# Reading a nanobody interface on a TrmB domain protein

The target is a transcription regulator TrmB N-terminal domain-containing protein from the TACK group, and the binder is a nanobody. Every structure and outcome here is computed, so any verdict on binding is a prediction and not a measurement.

Target sequence: MAKAANIKRKIQEEELLQILKEKGPLTRTELMEITGVPRTTLYDKLVKLILKGKVRKVPVKGNGRGRPKVYYEVVS

Starting nanobody: QVKLQESGGGLVQPGGSLRLSCASSVPLSSLTRLGWYRQAPGKQRELVAGISRRGYTNYADSVKGRFTISRDDAKNTVFLQMNSLTTEDTAVYYCNALLISGGEADDYWGQGTQVTVSS

Co-folded model of the target and the binder:
């Protein structure tokens, strides 16, 4: 049976940080695809990591017409 | 400017295999991340596989176990080995390179190569 979009996965901040260390930089959509965690949960954890100085947002060059695109990467 | 050129697409029967190649105009080590995306008609472009500078790979669930991304830094080439193909894999496949510099990201895309899985 498919366990597709019905899975309500949670993630710890440290697990998310490790994914970004290994596989980043990644967008929030890509993190959702990799982890199965809902976009809003990912956002909440990313905000906390950014506030702690462990992750930063990296915007795509240009003036952001339409939907903005942002990569998240670990702060070295 | 990073230029990317895909090759290896074509028509294949269900269950078959194809290997896509993507040649880069710059050393792969100078790029932050490389990947393959695909877009079927009427659908959004979606991630298929990525490979980080450190060599870690990631895959969409729909291709995990069937597709393998790899890189050959000496040849400035990224590969996508696609096995056990189904009609749902039919799409234009795009090579992507991400470069992060000066706090900004830049995405580079190839022109795409068509993969058609059909009996």
């Amino acid at each position: 049976m498919a366990k597709a979009a019905n899975i309500k996965r949670k993630i710890q901040e440290e697990e998310l940080l490790q994914i970004l260390k290994e596989k980043g930089p990644l967008t929030r959509t890509e993190l959702m695809e990799i982890t199965g965690v809902p976009r809003t949960t990912l956002y909440d954890k990313l905000v906390k990591l950014i506030l702690k100085g462990k992750v930063r947002k990296v915007p795509v060059k240009g003036n952001g017409r339409g939907r903005p695109k942002v990569y998240y990467e670990v702060v070295s | 400017q990073v230029k990317l050129q895909e090759s290896g697409g074509g028509l294949v029967q269900p269950g078959g295999s194809l290997r896509l190649s993507c040649a880069s105009s710059v050393p792969l080590s100078s790029l932050t991340r490389l990947g393959w995306y695909r877009q079927a008609p009427g659908k959004q472009r979606e991630l298929v596989a990525g490979i980080s500078r450190r060599g870690y790979t990631n895959y969409a669930d729909s291709v995990k176990g069937r597709f393998t991304i790899s890189r050959d830094d000496a040849k400035n080439t990224v590969f996508l080995q696609m096995n056990s193909l189904t009609t749902e894999d039919t799409a234009v496949y795009y090579c992507n390179a991400l470069l992060i510099s000066g706090g900004e990201a830049d995405d580079y895309w190839g022109q795409g190569t068509q993969v058609t899985v059909s009996s």

Residues are numbered sequentially along each chain, without an antibody numbering scheme.

The starting design spans neighbouring surfaces of the target. On one side, the binder's Arg33 in CDR1 and framework Tyr37 meet the target's Glu30, while CDR2 lies along the helix carrying Lys21, Glu22 and Lys23. On the other, CDR3 follows the target from Val58 to Lys61 and reaches Lys69 and Tyr71. The target's Pro25 sits between them, touched by both CDR1 and CDR3.

Each candidate is made from the incumbent, the best design so far, and compared with it.

## 1. R33W + S52N

With R33W in CDR1 and S52N in CDR2, the candidate ranks worse. The binder's Arg33 forms a salt bridge with the target's Glu30 and a hydrogen bond to the Pro25 backbone, while Ser52 bonds to the backbone of the target's Glu22. Tryptophan cannot supply that salt bridge, but no reliable pose emerges to show which change does the harm.

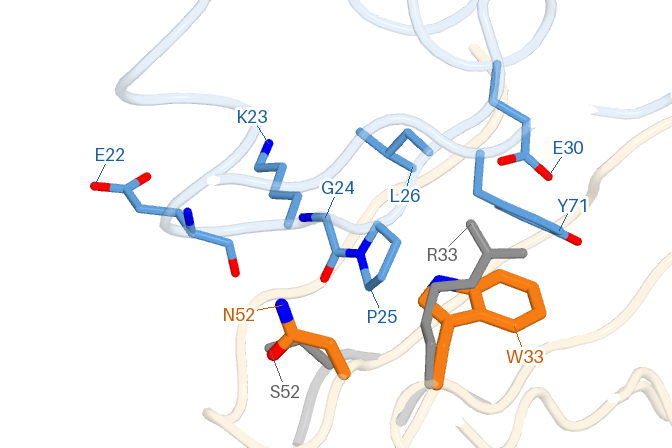
R33W + S52N overlaid on the earlier pose near the target's Glu22, Pro25 and Glu30, with old side chains gray, new ones orange and target residues blue. Each close-up shows one of several predicted models, with close polar atoms joined by dashes; only those that persist from model to model count as bonds in the text.

## 2. L98I

L98I, in CDR3, ranks about the same. Leucine rests against the target's Pro25 and Tyr71, whereas isoleucine keeps only Tyr71. The two are equally large and similarly greasy, and the Pro25 contact seems dispensable here. The starting design remains the incumbent.

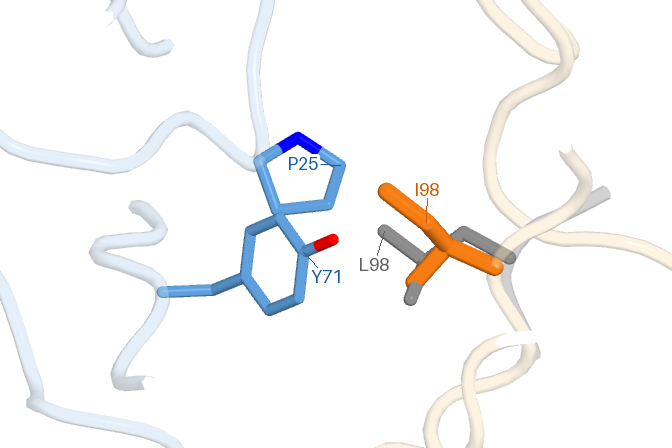
L98I beside the target's Pro25 and Tyr71.

## 3. R54V + E104D

Pairing R54V in CDR2 with E104D in CDR3 gives a candidate that ranks worse. In the incumbent, Arg54 hydrogen-bonds to the backbone of the target's Lys21, and Glu104 leans on the target's Lys61. Valine has no side-chain donor, and aspartate has less reach than glutamate. Either could matter, but the new complex is too uncertain to tell.

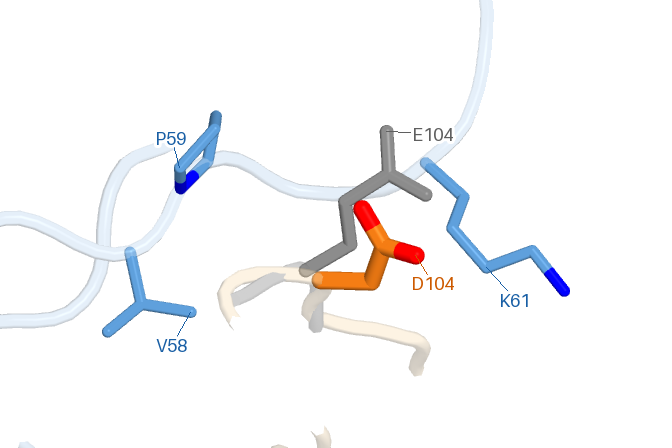
E104D overlaid on the earlier pose, near the target's Val58, Pro59 and Lys61.

## 4. E104W + A105V

The CDR3 changes E104W + A105V rank worse. The binder's Ala105 forms backbone-to-backbone hydrogen bonds with the target's Pro59 and Lys61, and its methyl group nestles against Val60 and Tyr71. A branched valine may crowd this close approach, while tryptophan removes an acid next to the target's Lys61. Without a dependable pose, both remain guesses.

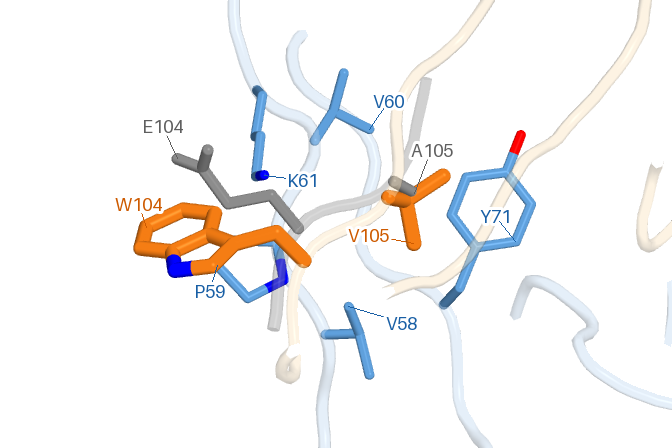
E104W + A105V near the target's Pro59, Val60, Lys61 and Tyr71.

## 5. L98F

Changed alone, L98F ranks worse, and its placement on the target is uncertain. Leucine fits between the target's Pro25 and Tyr71, and isoleucine is tolerated there. Phenylalanine is also hydrophobic, so its larger, rigid ring is the likely problem.

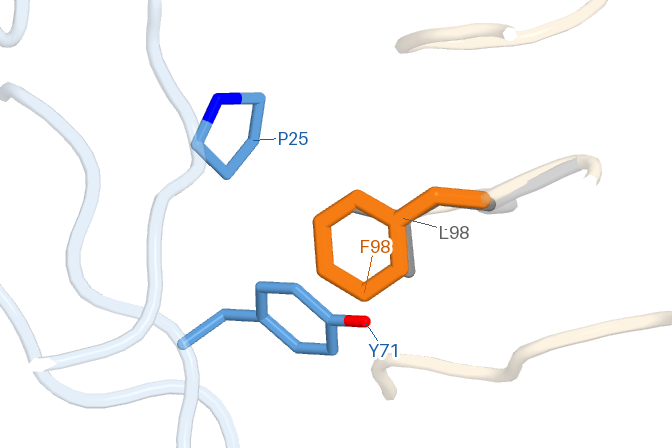
L98F overlaid on the earlier pose beside the target's Pro25 and Tyr71.

## 6. E104Y + A105V

E104Y + A105V also ranks worse. Again an aromatic ring replaces the glutamate beside the target's Lys61, and valine replaces the alanine tucked against Val60 and Tyr71. No trustworthy pose results. The shared valine is a suspect, but this candidate and candidate 4 also share the loss of Glu104.

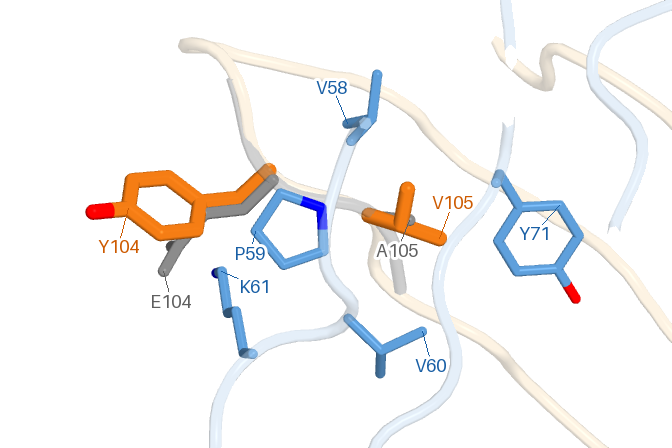
E104Y + A105V near the target's Pro59, Val60, Lys61 and Tyr71.

## 7. Y56K + D107E

Combining Y56K in CDR2 with D107E in CDR3 ranks better, and this candidate becomes the incumbent. Like the aspartate before it, Glu107 forms a salt bridge with the target's Lys69 and both touches and hydrogen-bonds to Tyr71. The longer side chain also lies against Val60 and Lys69, although the binder's Ala105 loses touch with Tyr71.

Lys56 rests on the target's Glu22 as tyrosine did, adding a complementary charge but no modelled salt bridge. The extra packing at position 107 is a plausible explanation, though neither change is tested alone.

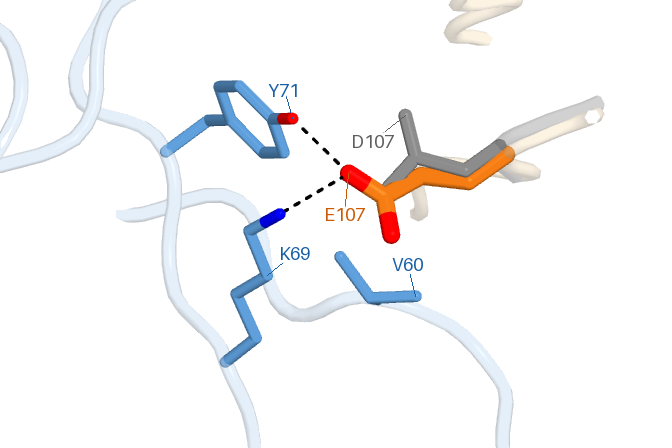
D107E among the target's Val60, Lys69 and Tyr71.

## 8. K56Q + L98I

K56Q + L98I ranks about level with the incumbent, and neither change is kept. Gln56 still lies against the target's Glu22, and Ile98 again holds Tyr71 while letting go of Pro25. Since L98I made little difference alone, a positive charge at binder position 56 appears unnecessary.

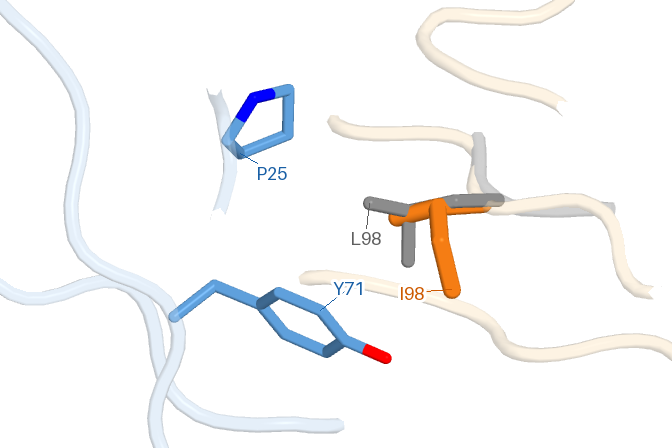
L98I next to the target's Pro25 and Tyr71.

## 9. A105W + D106Q

With A105W + D106Q in CDR3, the design ranks far worse. Tryptophan puts a very large ring system where the binder's backbone pairs with the target's Pro59 and Lys61. Glutamine removes the charge behind Asp106's salt bridge to that same lysine. Both could unsettle the loop, and the prediction offers no firm pose to separate them.

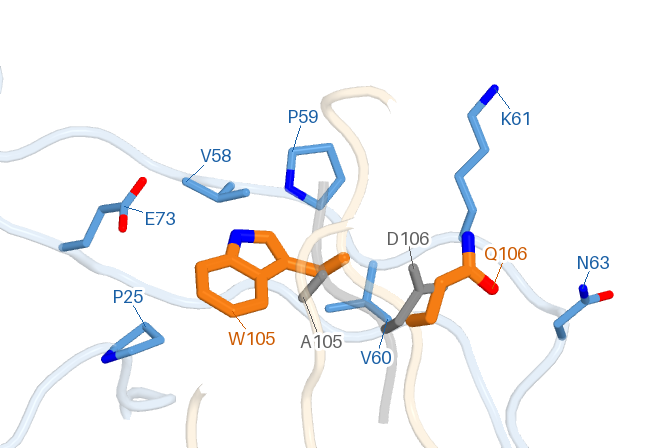
A105W + D106Q near the target's Pro59, Val60, Lys61 and Asn63.

## 10. I100Y + E107Q

The CDR3 pair I100Y + E107Q ranks worse. Tyr100 keeps isoleucine's contacts with the target's Pro25 and Val58, and adds contact and a hydrogen bond with Glu73. Gln107 still bonds to the target's Tyr71 but loses the Lys69 salt bridge and the packing against Val60, Lys69 and Tyr71.

Those losses may outweigh the gains, which include the binder's Arg33 touching Pro25 and Glu104 touching Pro59. The tyrosine's own effect is unknown.

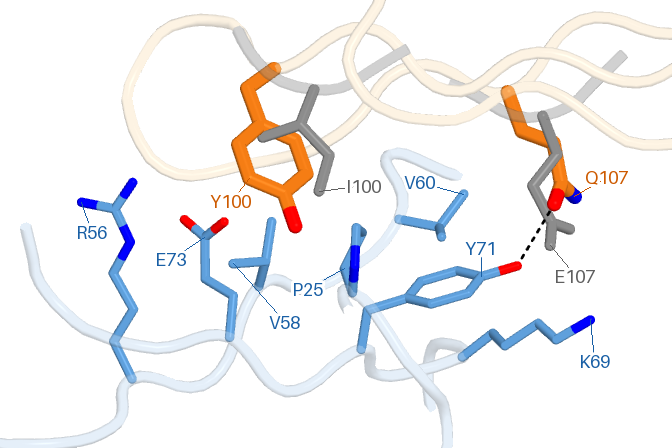
I100Y + E107Q with the target's Pro25, Val58, Val60, Lys69, Tyr71 and Glu73.

## 11. T32S + L98I

T32S in CDR1, together with L98I, ranks better, and both changes enter the incumbent. Ser32 touches the target's Pro25 as threonine did, while Ile98 keeps only Tyr71. Around them, the binder's Arg33 settles against Pro25 and Leu26, and Ser52 regains its bond to the Glu22 backbone.

In the framework, Glu46 moves away from the like-charged Glu33 of the target, and Leu47 gives up a backbone hydrogen bond to Glu33 and contact with Ile34. L98I alone was neutral, so the smaller serine may allow this resettling, by itself or in combination.

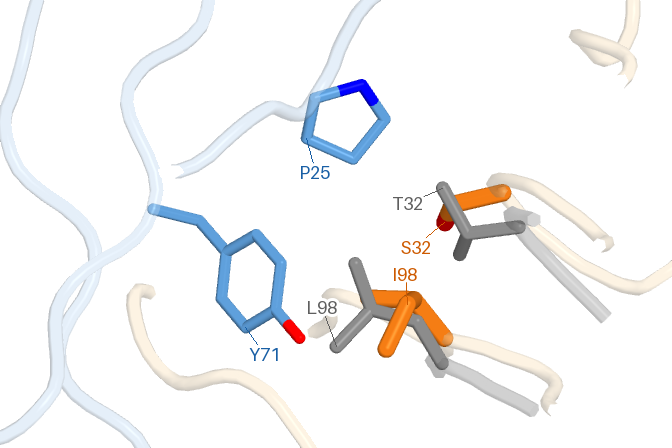
T32S + L98I with the target's Pro25 and Tyr71.

## 12. G103Y + D106G

G103Y + D106G, both in CDR3, ranks far worse. The binder's Gly103 only grazes the target's Val58 and Pro59, and tyrosine there adds bulk and restricts the backbone. Glycine at 106 removes the salt bridge to the target's Lys61. The pose is unresolved, but as in candidate 9, a large drop accompanies the loss of Asp106.

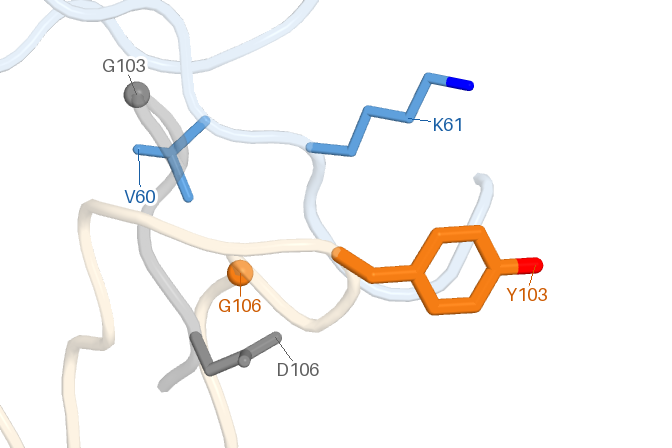
G103Y + D106G near the target's Val60 and Lys61.

## 13. R33Y

On its own, R33Y in CDR1 ranks far worse. Tyrosine still lies against the target's Pro25 and Leu26, but arginine's salt bridge to Glu30 and hydrogen bond to the Pro25 backbone disappear. The binder's Ser32 also loses Pro25. Covering the surface is apparently not enough, and this position seems to need arginine's charge and hydrogen-bond donors.

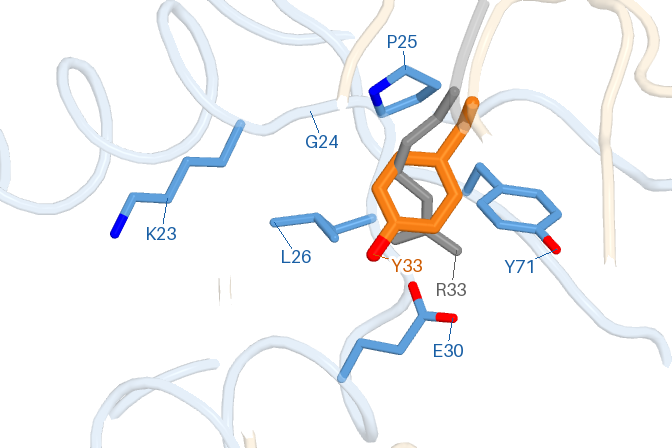
R33Y beside the target's Pro25, Leu26 and Glu30.

## 14. A105W + E107Y

Bringing A105W and E107Y into CDR3 yields a candidate that ranks far worse, with no credible pose. In the incumbent, Ala105 and Glu107 both sit against the target's Val60 and Tyr71. Large rings probably overfill that shared space, and tyrosine cannot replace the salt bridge to the target's Lys69.

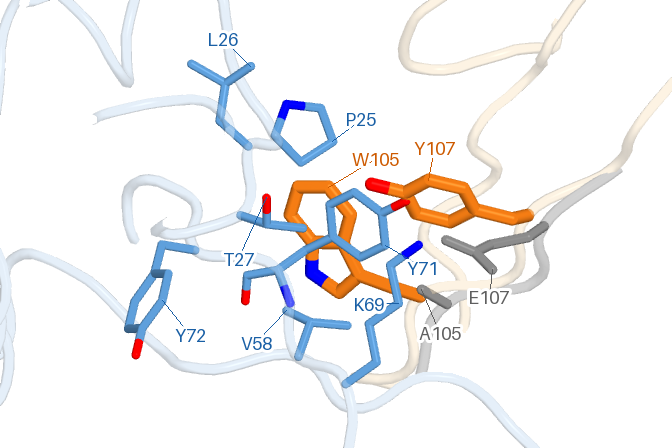
A105W + E107Y overlaid on the earlier pose near the target's Val58, Lys69 and Tyr71.

## 15. A105T

The single change A105T ranks worse. Threonine preserves the backbone pairing with the target's Pro59 and Lys61 and the contacts with Val60 and Tyr71. It even adds a hydrogen bond to the Val58 backbone, while the binder's Ile98 reaches Pro25. These contacts do not explain the drop, but a preference for a small side chain would fit the valine and tryptophan candidates too.

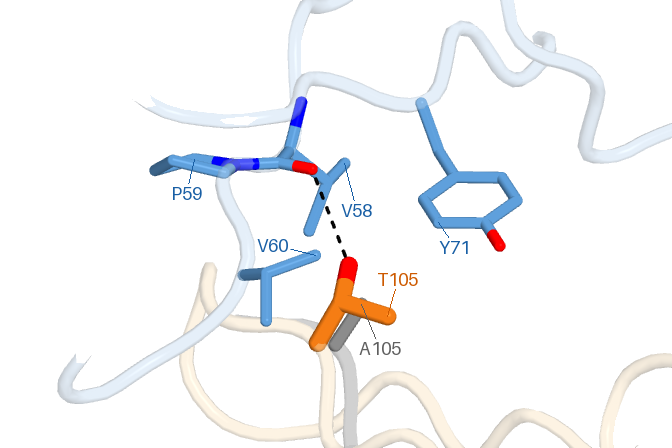
A105T among the target's Val58, Pro59, Val60 and Tyr71.

## 16. N58F

N58F, in CDR2, ranks far better and becomes the incumbent. The binder's Asn58 touches only the target's Ile34, whereas phenylalanine spans Lys23, Leu26 and Ile34. The binder's Arg33 gives up its own contact with Leu26.

Leucine, isoleucine and the hydrocarbon stem of lysine form a greasy patch that suits a ring more than a small polar amide. Burying it probably accounts for the large gain in predicted binding.

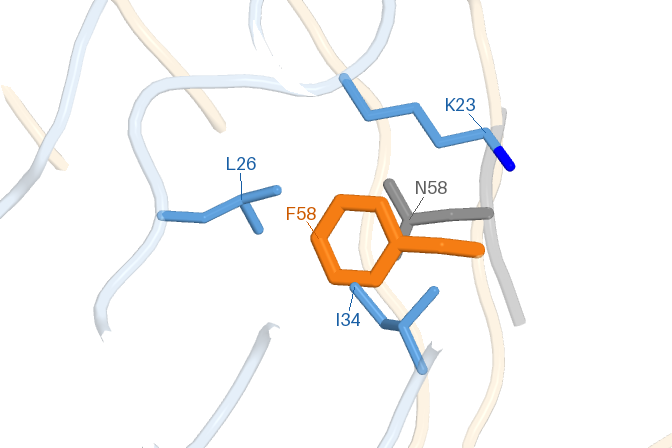
N58F against the target's Lys23, Leu26 and Ile34.

## 17. R33W + E107G

R33W + E107G ranks far worse, leaving the incumbent in place. The binder loses the charge that pairs with the target's Glu30, along with the side chain that holds Lys69, Val60 and Tyr71. No convincing pose is found. The changes cannot be separated, but the result agrees with earlier losses of charge at both positions.

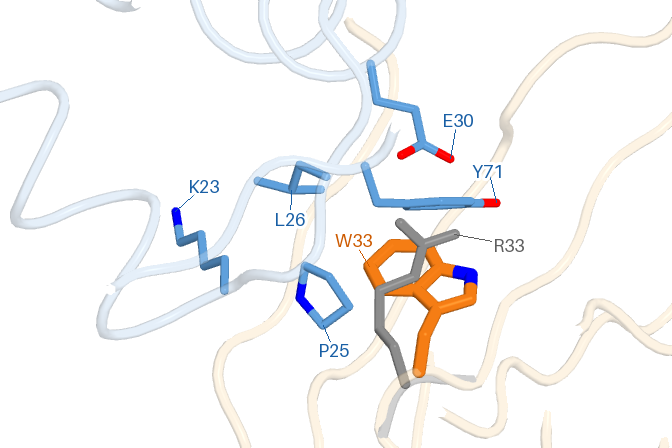
R33W overlaid on the earlier pose near the target's Pro25, Leu26 and Glu30.

## The resulting design

The best design is candidate 16, which carries T32S + Y56K + N58F + L98I + D107E. It ranks far better than the start, and its interface is predicted with confidence.

Final nanobody: QVKLQESGGGLVQPGGSLRLSCASSVPLSSLSRLGWYRQAPGKQRELVAGISRRGKTFYADSVKGRFTISRDDAKNTVFLQMNSLTTEDTAVYYCNAILISGGEADEYWGQGTQVTVSS

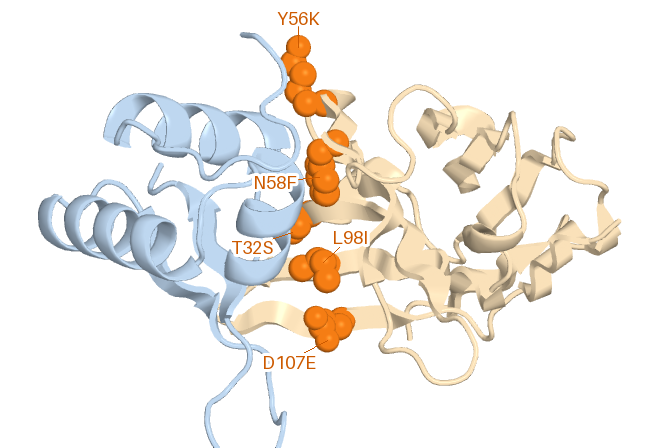
The whole final complex, with the target pale blue, the binder pale orange and side chains that differ from the start as orange spheres.

## What this target wants from a binder

The predictions favor an aromatic ring at binder position 58, covering the target's Lys23, Leu26 and Ile34, and arginine at binder position 33, engaging Glu30 and the Pro25 backbone. Single changes support both.

In CDR3, they favor alanine at 105, where the backbones pair, flanked by acids: Asp106 for the target's Lys61 and Glu107 for its Lys69 and Tyr71. The evidence for these acids comes from paired changes, as does that for serine at binder position 32. Position 98 accepts leucine or isoleucine against the target's Tyr71, and position 56 accepts lysine or glutamine against its Glu22.

The predictions argue against trading away the salt bridges, enlarging Ala105 or putting phenylalanine at 98. Added bulk pays on the hydrophobic patch facing CDR2, while every candidate that brings a new ring into CDR1 or CDR3 ranks worse.